User: The target is the thioredoxin domain of Arabidopsis thaliana CDSP32, a chloroplast protein: HEEEGIEPDQLMGDVLYYGDNHSAVVQLHGRPDVEKLIDENRTGGKLIVLDVGLKHCGPCVKVYPTVLKLSRSMSETVVFARMNGDENDSCMEFLKDMNVIEVPTFLFIRDGEIRGRYVGSGKGELIGEILRYSGV

The starting nanobody is: QVQLVESGGGLVQAGGSLRLSCAASRSDISLSSMGWYRQAPGKQRELVADIFSGGRTRYADSVKGRFTIARDNAKNTAYLQMNSLKPEDTAVYYCNAFQFEGTGLLLWGQGTQVTVSS

In silico complex, binder last:
């Protein structure tokens, strides 16, 4: 039920309306938000998984329920965040700086450094990459 | 299938000016940004200037104050006015843009040579 009825235009840079529990995925609205999140997690060993997409992106919409589920089940070791690259110029500048040329792209950040990325919307592949970069 | 067509390069003496143009082959699509990178022989491609659809611009430090980027959203065309050119500005200039159609797509032009003689 939670995955049905979501259309790309219903995601217009905002949180999904499955309910009020979007607080598990940090919503980022520009480069300053990304920098703050990285600084807040520079120590402590948590992996940041940053889901980079666009407002109108079918594959982004289809993988997002998996991101929501993981954000709750892995909250002790992983911080999940979401950015719509086309929300504003600051977001698009971030995408260009990170050489994000296809969406969705998941950036894996730990100890203040980008450790890798996964480009795609495969549920099993995403989980595998998260476990790989979690290292623990 | 959108192509970027660059023009305006050439040979100019130091202190001179050139104006580069970059036009998308279609005007019916949204481009979130347009801009230029440059690459001199034996060097990596570097950002020169970007302009985003909301009007934000950015410039490499080496060109700030000398180069100005502008765009005409109706034509999906960007312009780079290059003033006070120096020999170190000699490079191939590549325009780029993002397309907003579902998944993001980064587009590159074929490049235009700018040569600044002393």
């Amino acid at each position: 039920h939670e995955e049905e009825g979501i259309e790309p235009d219903q995601l217009m840079g905002d949180v999904l309306y499955y309910g009020d529990n979007h607080s598990a995925v940090v919503q980022l609205h520009g480069r300053p938000d990304v920098e703050k999140l990285i600084d807040e997690n520079r120590t402590g060993g948590k992996l940041i998984v940053l889901d980079v997409g666009l407002k109108h992106c079918g594959p982004c919409v289809k993988v997002y329920p998996t991101v929501l589920k993981l954000s709750r089940s892995m909250s002790e070791t992983v911080v999940f965040a979401r950015m719509n690259g086309d929300e504003n110029d600051s977001c698009m500048e971030f995408l260009k700086d990170m050489n994000v040329i296809e969406v969705p792209t998941f950036l894996f950040i730990r100890d203040g450094e980008i450790r890798g990325r996964y480009v795609g919307s495969g549920k099993g592949e995403l989980i595998g990459e998260i476990l790989r970069y979690s290292g623990v | 299938q959108v192509q970027l067509v660059e023009s305006g390069g050439g040979l100019v003496q130091a202190g001179g000016s050139l104006r580069l143009s970059c036009a998308a082959s279609r005007s019916d699509i949204s481009l979130s940004s347009m801009g230029w990178y440059r690459q001199a022989p034996g060097k990596q491609r570097e950002l020169v200037a970007d302009i985003f659809s909301g009007g934000r611009t950015r410039y490499a430090d080496s060109v700030k104050g000398r180069f100005t980027i502008a765009r005409d959203n109706a034509k999906n065309t960007a312009y780079l006015q290059m003033n006070s050119l120096k020999p170190e500005d000699t490079a191939v200039y590549y325009c780029n843009a993002f397309q907003f159609e579902g998944t993001g797509l980064l587009l590159w032009g074929q490049g235009t040579q700018v040569t600044v003689s002393s």

Where does it sit?

Advisor: Mainly against the target's helical stretch from Asp89 to Asp97. The binder's CDR2 meets target Asp89, Met92, Glu93 and Asp97, all three CDRs converge on target Lys96, and CDR3 reaches target Ile101 in the following loop. Numbering is sequential along each chain, not by an antibody scheme. Every structure, gain, loss and tie here is computed rather than measured.

User: After Arg58→Lys/Phe100→Glu in the binder, does predicted binding go down?

Advisor: Yes, sharply. Arg58 forms salt bridges with target Glu93 and Asp97, while Phe100 has no stable contact. The candidate cannot be placed reliably. Lysine may not span both acids as arginine does, but either mutation could be responsible.

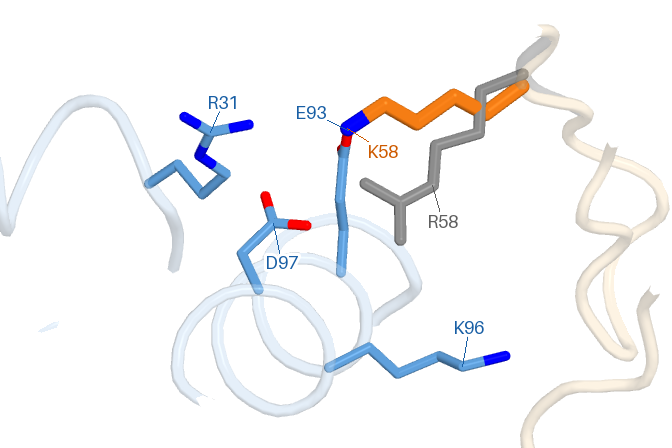
Arg58→Lys overlaid on the earlier pose near target Glu93 and Asp97, with the old side chain gray, the new orange and target residues blue. Dashes in these pictures mark polar contacts in a single prediction; the text goes by what most predictions agree on, which may be fewer bonds.

User: Will the target be bound less tightly after Phe100→Leu/Gly102→Val?

Advisor: No, more tightly in the prediction, making this the baseline. Leu100 nestles among target Leu54, Gly85, Met92, Val100, Ile101 and Val103, a largely nonpolar patch that may suit leucine better than a rigid ring. Val102 rests on target Cys57, which glycine only grazed. Between them, binder Glu101 gains backbone hydrogen bonds to target Ile101 and Val103. Neither mutation can be credited alone.

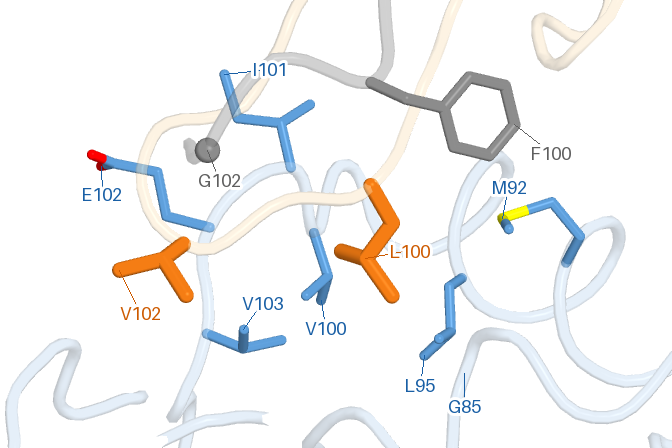
Phe100→Leu/Gly102→Val near target Met92, Ile101 and Val103, with the old binder overlaid on the new pose.

User: Does Glu101→Gly leave the target bound more firmly than the baseline does?

Advisor: Yes, far more firmly as modelled, and it is carried forward. Both backbone bonds persist. Binder Ser32 gains contact with target Met92 and binder Ser33 bonds to target Lys96, though binder Phe98 loses some packing. Since position 101 binds through its backbone, shedding a long, charged side chain may ease the fit.

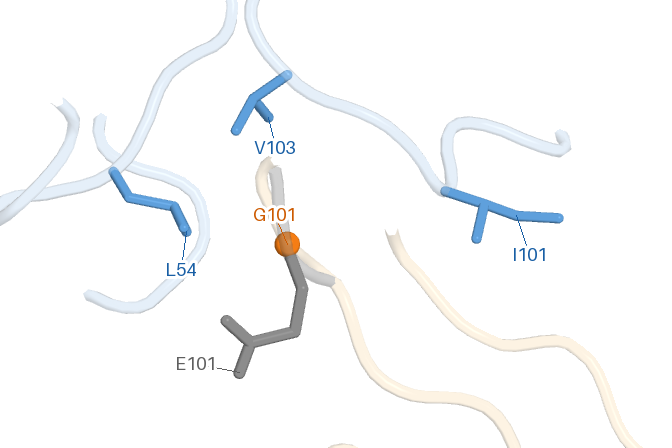
Glu101→Gly beside target Leu54, Ile101 and Val103.

User: Compare Gly55→Ser/Leu105→Ile with the baseline: which binds more tightly?

Advisor: The baseline is predicted to, so it stays. Binder position 55 keeps its backbone bond to target Asp89, and 105 still only brushes target Ile101, which binder Phe98 now contacts. These contacts do not explain the decline.

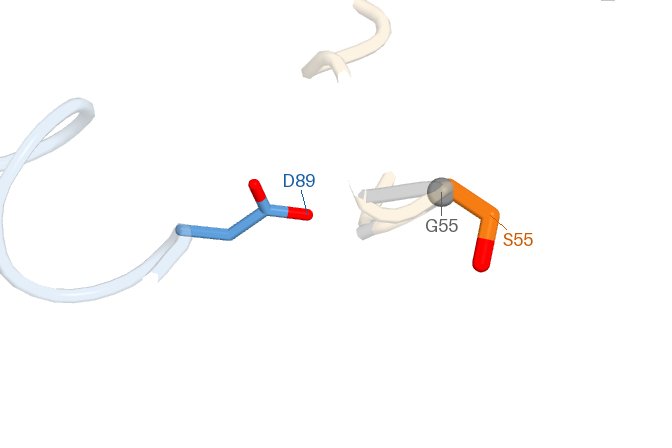
Gly55→Ser beside target Asp89.

User: Does binding drop after Gly101→Ser?

Advisor: No, computed binding stays about level, and glycine remains. Serine keeps both backbone bonds, suggesting that a small side chain fits. Binder Phe98 recovers its packing, while binder Ser32, Ser33 and Val102 each lose a contact.

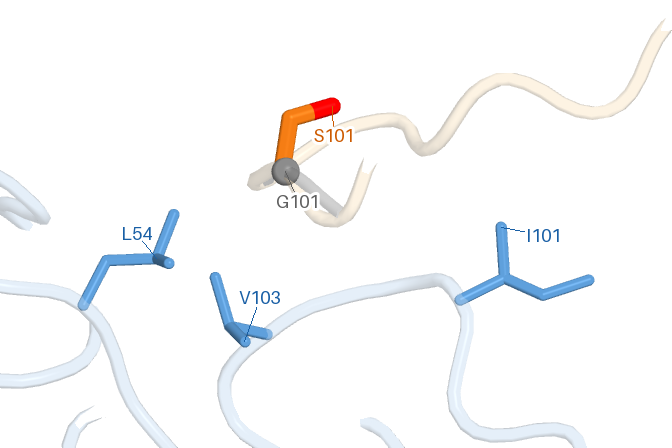
Gly101→Ser beside target Leu54, Ile101 and Val103.

User: Will the hold be looser after Ser33→Asn/Asp50→Ser/Gly54→Asp/Leu105→Thr?

Advisor: Yes, it is predicted to be far looser, with no dependable pose. In the baseline, Ser33 hydrogen-bonds to target Lys96 and Asp50 pairs with its charge, while Gly54 bonds to target Asp89. Removing that charge partner or putting two acids together could hurt, but the effects are not separated.

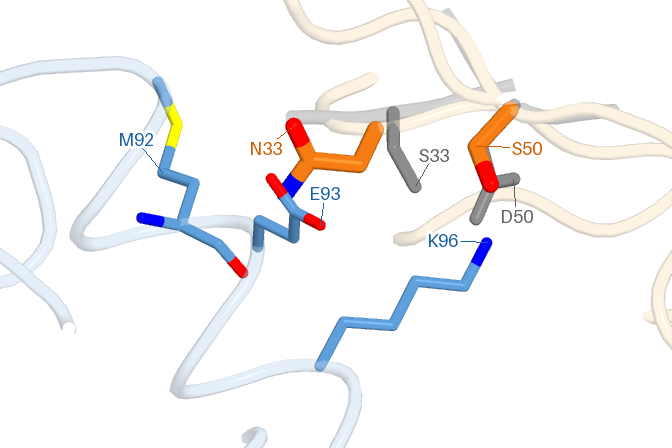
Ser33→Asn/Asp50→Ser overlaid on the earlier pose near target Met92, Glu93 and Lys96.

User: Does Phe52→Asn/Gly54→Lys/Arg58→Tyr/Phe98→Met give a firmer grip?

Advisor: No, a much weaker one is expected, and the placement is uncertain. The candidate gives up the Phe52 ring lying along the target helix, the Phe98 ring against target Lys96 and the charge of Arg58. No single mutation can be blamed.

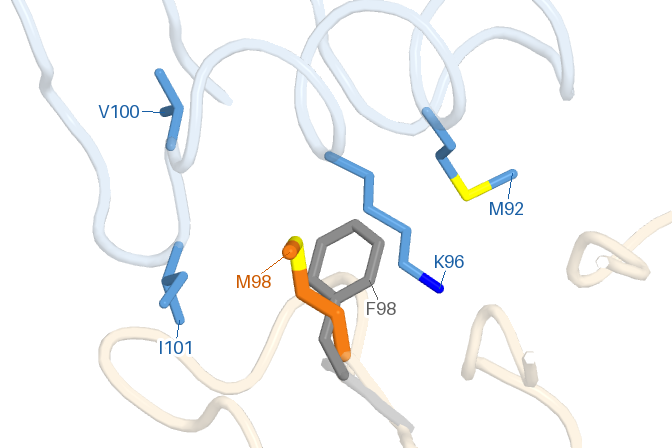
Phe98→Met overlaid on the earlier pose near target Met92, Lys96, Val100 and Ile101.

User: Which binds more tightly, Arg58→Trp or the baseline?

Advisor: The baseline, by a wide predicted margin. Tryptophan cannot replace the salt bridges to target Glu93 and Asp97, and no trustworthy pose emerges. This lone mutation suggests that arginine matters at this acidic spot.

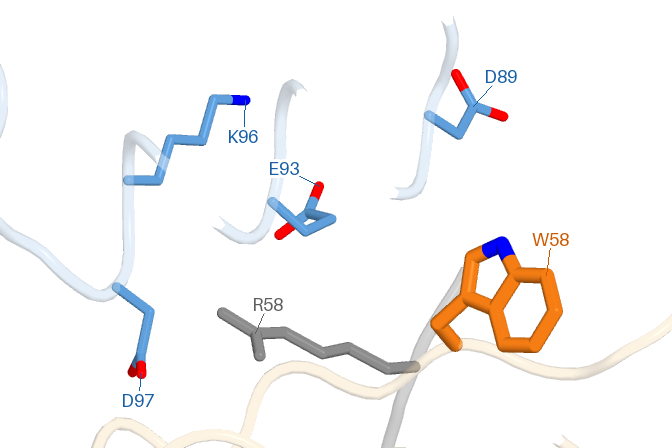
Arg58→Trp near target Glu93, Lys96 and Asp97.

User: After Ser32→Asn/Arg56→Ser, does binding fall?

Advisor: No, it is modelled as roughly level, so the baseline stands. Asn32 touches target Met92 as serine did. Ser56 gives up a salt bridge to target Glu93 but adds a hydrogen bond to target Asp89, possibly an even trade.

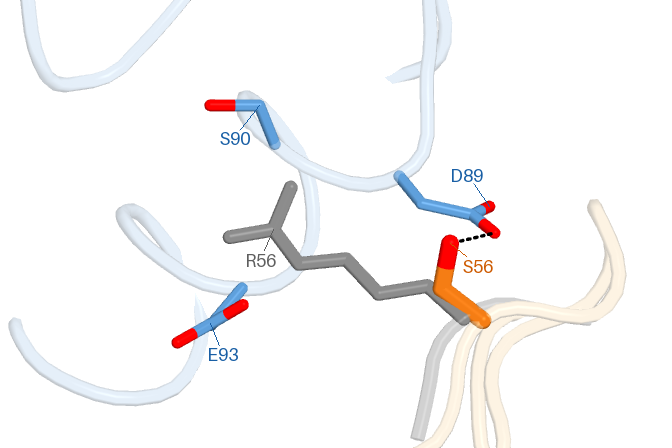
Arg56→Ser beside target Asp89, Ser90 and Glu93.

User: Will the target be held less tightly after Gly54→Asn?

Advisor: Yes, far less tightly by prediction. The pose shifts, and binder positions 54, 55 and 56 all lose their backbone bonds to target Asp89. Glycine probably permits a turn that cups this carboxylate, which asparagine disturbs.

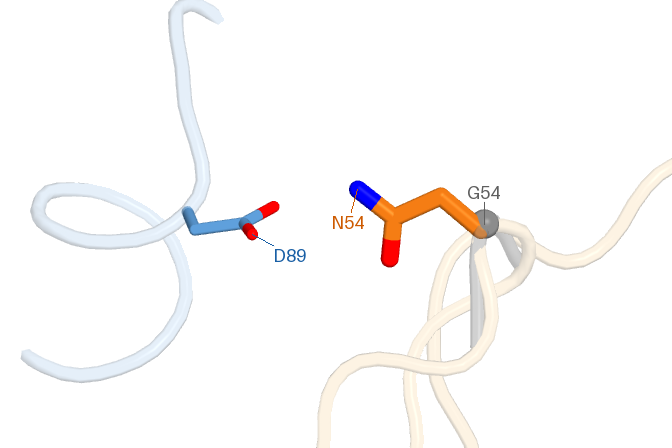
Gly54→Asn near target Asp89, with the old binder overlaid on the new pose.

User: Does Ser32→Asn/Ser53→Arg/Arg56→Ser/Phe98→Trp bind more firmly than the baseline?

Advisor: Yes, it is computed to, and it becomes the baseline. Where Ser53 hardly reached the target, Arg53 forms a salt bridge with target Asp86 and leans on Met92. Trp98 keeps the contact with target Lys96, adds Met92 and Leu95, and hydrogen-bonds to the target's Val100 backbone, which a phenyl ring cannot do. The other two mutations were neutral as a pair, so the gain probably involves Arg53, Trp98 or both.

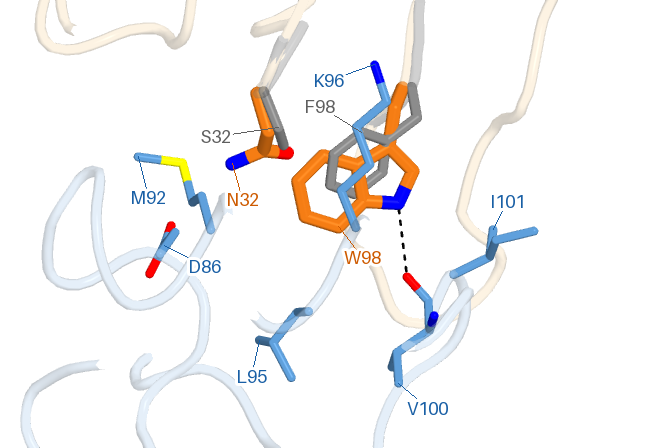
Phe98→Trp/Ser32→Asn near target Met92, Leu95, Lys96 and Val100.

User: Compare Ser30→Ile/Gln99→Lys/Thr103→Pro/Leu106→Asp with the baseline: which holds tighter?

Advisor: Neither; the predictions look equivalent, and the baseline stays. Binder positions 30, 99 and 103 make little or no contact, and Asp106 lies against target Ile101 as leucine did. Some contacts change elsewhere, including loss of the bridge from binder Arg58 to target Glu93, without evident net cost.

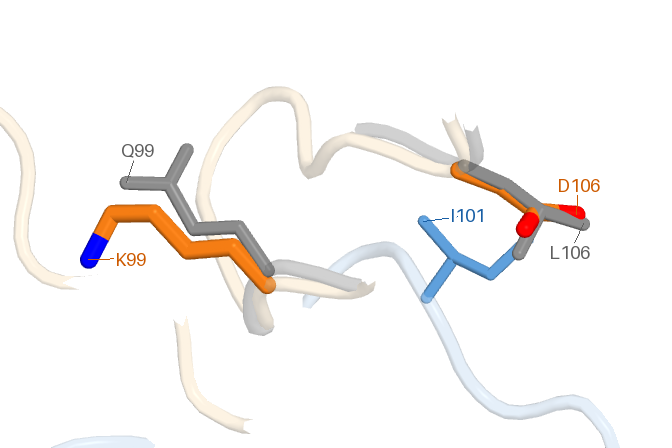
Leu106→Asp/Gln99→Lys beside target Ile101.

User: Does binding go down with Phe52→Leu/Gly101→Ile?

Advisor: Yes, predicted binding falls steeply. Leu52 still touches target Asp89 and Glu93 but loses Met92 and Lys96. The binder's new isoleucine loses glycine's backbone bonds, although binder Val102 picks up the one to target Val103. Reduced helix coverage and a crowded CDR3 may both contribute.

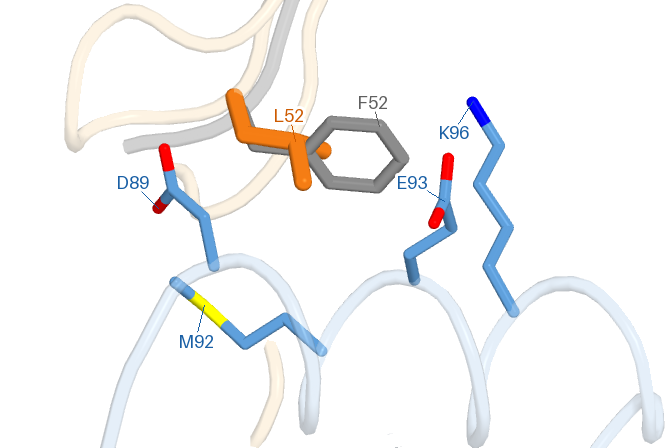
Phe52→Leu beside target Asp89, Met92, Glu93 and Lys96.

User: Will Thr103→Gly loosen the hold?

Advisor: No, it is expected to be about as tight, and threonine stays. Thr103 only skims target Ile101 and Glu102, and glycine makes no lasting contact, so there seems little to lose.

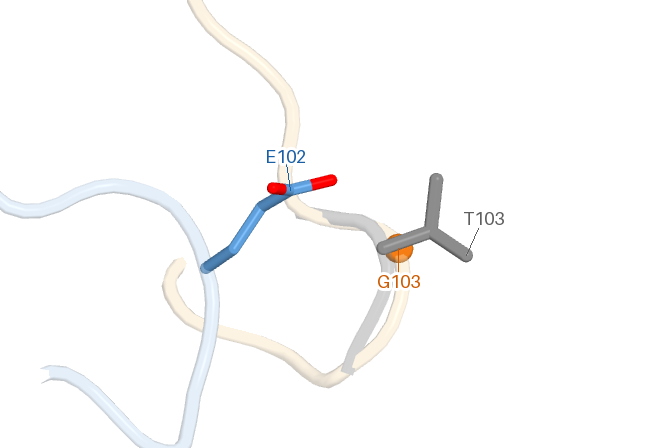
Thr103→Gly near target Glu102.

User: Is the target bound more firmly with Phe52→Asp/Arg58→Asn/Leu100→Asp/Gly104→Ala?

Advisor: No, far less firmly in the model. The binder adopts a different pose, with positions 52, 58 and 100 disengaged, though Ala104 gains a backbone bond to target Val103. Aspartates probably suit neither the acidic helix nor the nonpolar patch, and Asn58 lacks arginine's charge.

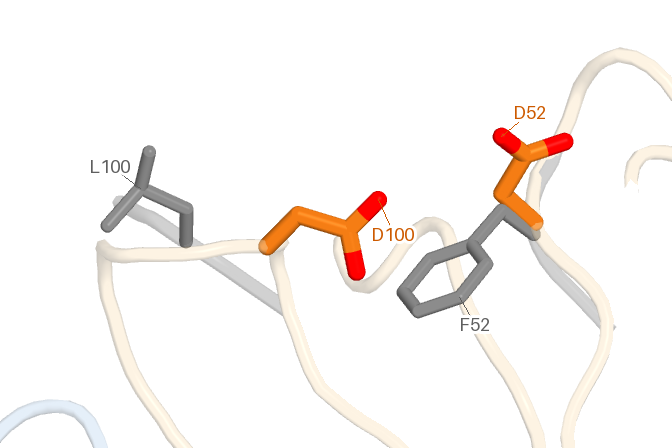
Leu100→Asp/Phe52→Asp with the old binder overlaid on the new pose and no target residue close enough to draw.

User: Between Thr103→Gly/Leu106→Asn and the baseline, which binds more tightly?

Advisor: Neither; they are predicted to be comparable, so nothing is carried forward. Binder position 103 loses only glancing contacts, and Asn106 still rests on target Ile101, a contact that apparently does not require leucine.

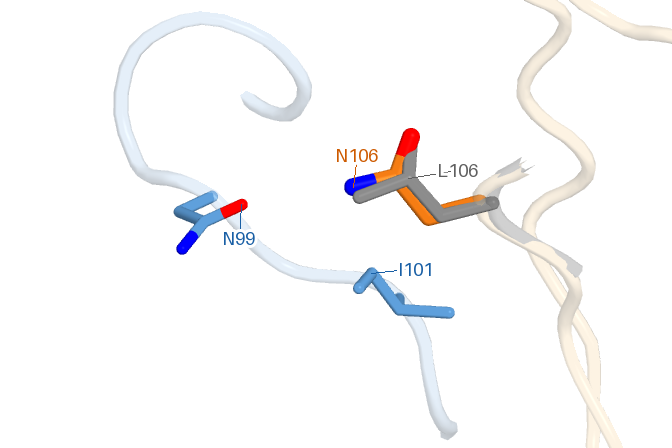
Leu106→Asn near target Asn99 and Ile101.

User: Which design is best overall?

Advisor: The one carrying Ser32→Asn/Ser53→Arg/Arg56→Ser/Phe98→Trp/Phe100→Leu/Glu101→Gly/Gly102→Val, with a confidently modelled interface and far better predicted binding than the start: QVQLVESGGGLVQAGGSLRLSCAASRSDISLNSMGWYRQAPGKQRELVADIFRGGSTRYADSVKGRFTIARDNAKNTAYLQMNSLKPEDTAVYYCNAWQLGVTGLLLWGQGTQVTVSS

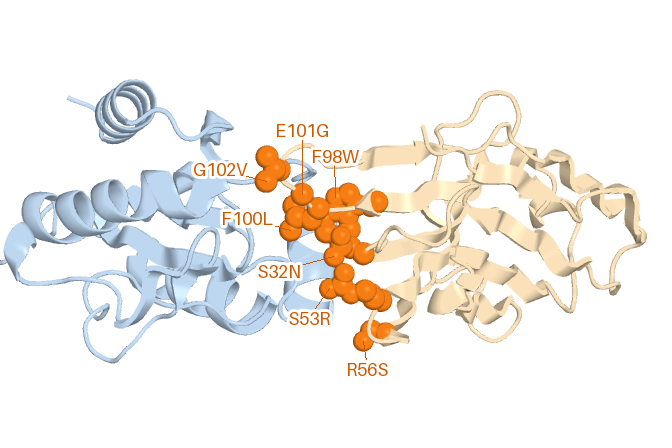
The final complex, target pale blue and binder pale orange, with side chains that differ from the start as orange spheres.

User: What does this target want from a binder?

Advisor: Along the helix, the predictions favor an aromatic ring at binder 52, arginine at 58 facing target Glu93 and Asp97, and glycine at 54 in the turn around target Asp89. Binder Ser33, Asp50 and Asn96 supply polar partners for target Lys96. Binder Arg53 and Trp98 are favored together, reaching target Asp86 and the surface around Met92.

At the target's loops, they favor aliphatic side chains at binder 100 and 102, flanking a glycine or serine whose backbone pairs with target Ile101 and Val103. Binder positions 30, 32, 56, 99, 103 and 106 appear tolerant.

They argue against replacing binder Gly54 or Arg58 and against bulk at binder 101. Less certainly, since those mutations come in groups, they disfavor losing binder Asp50 or Phe52, or placing an acid at binder 100.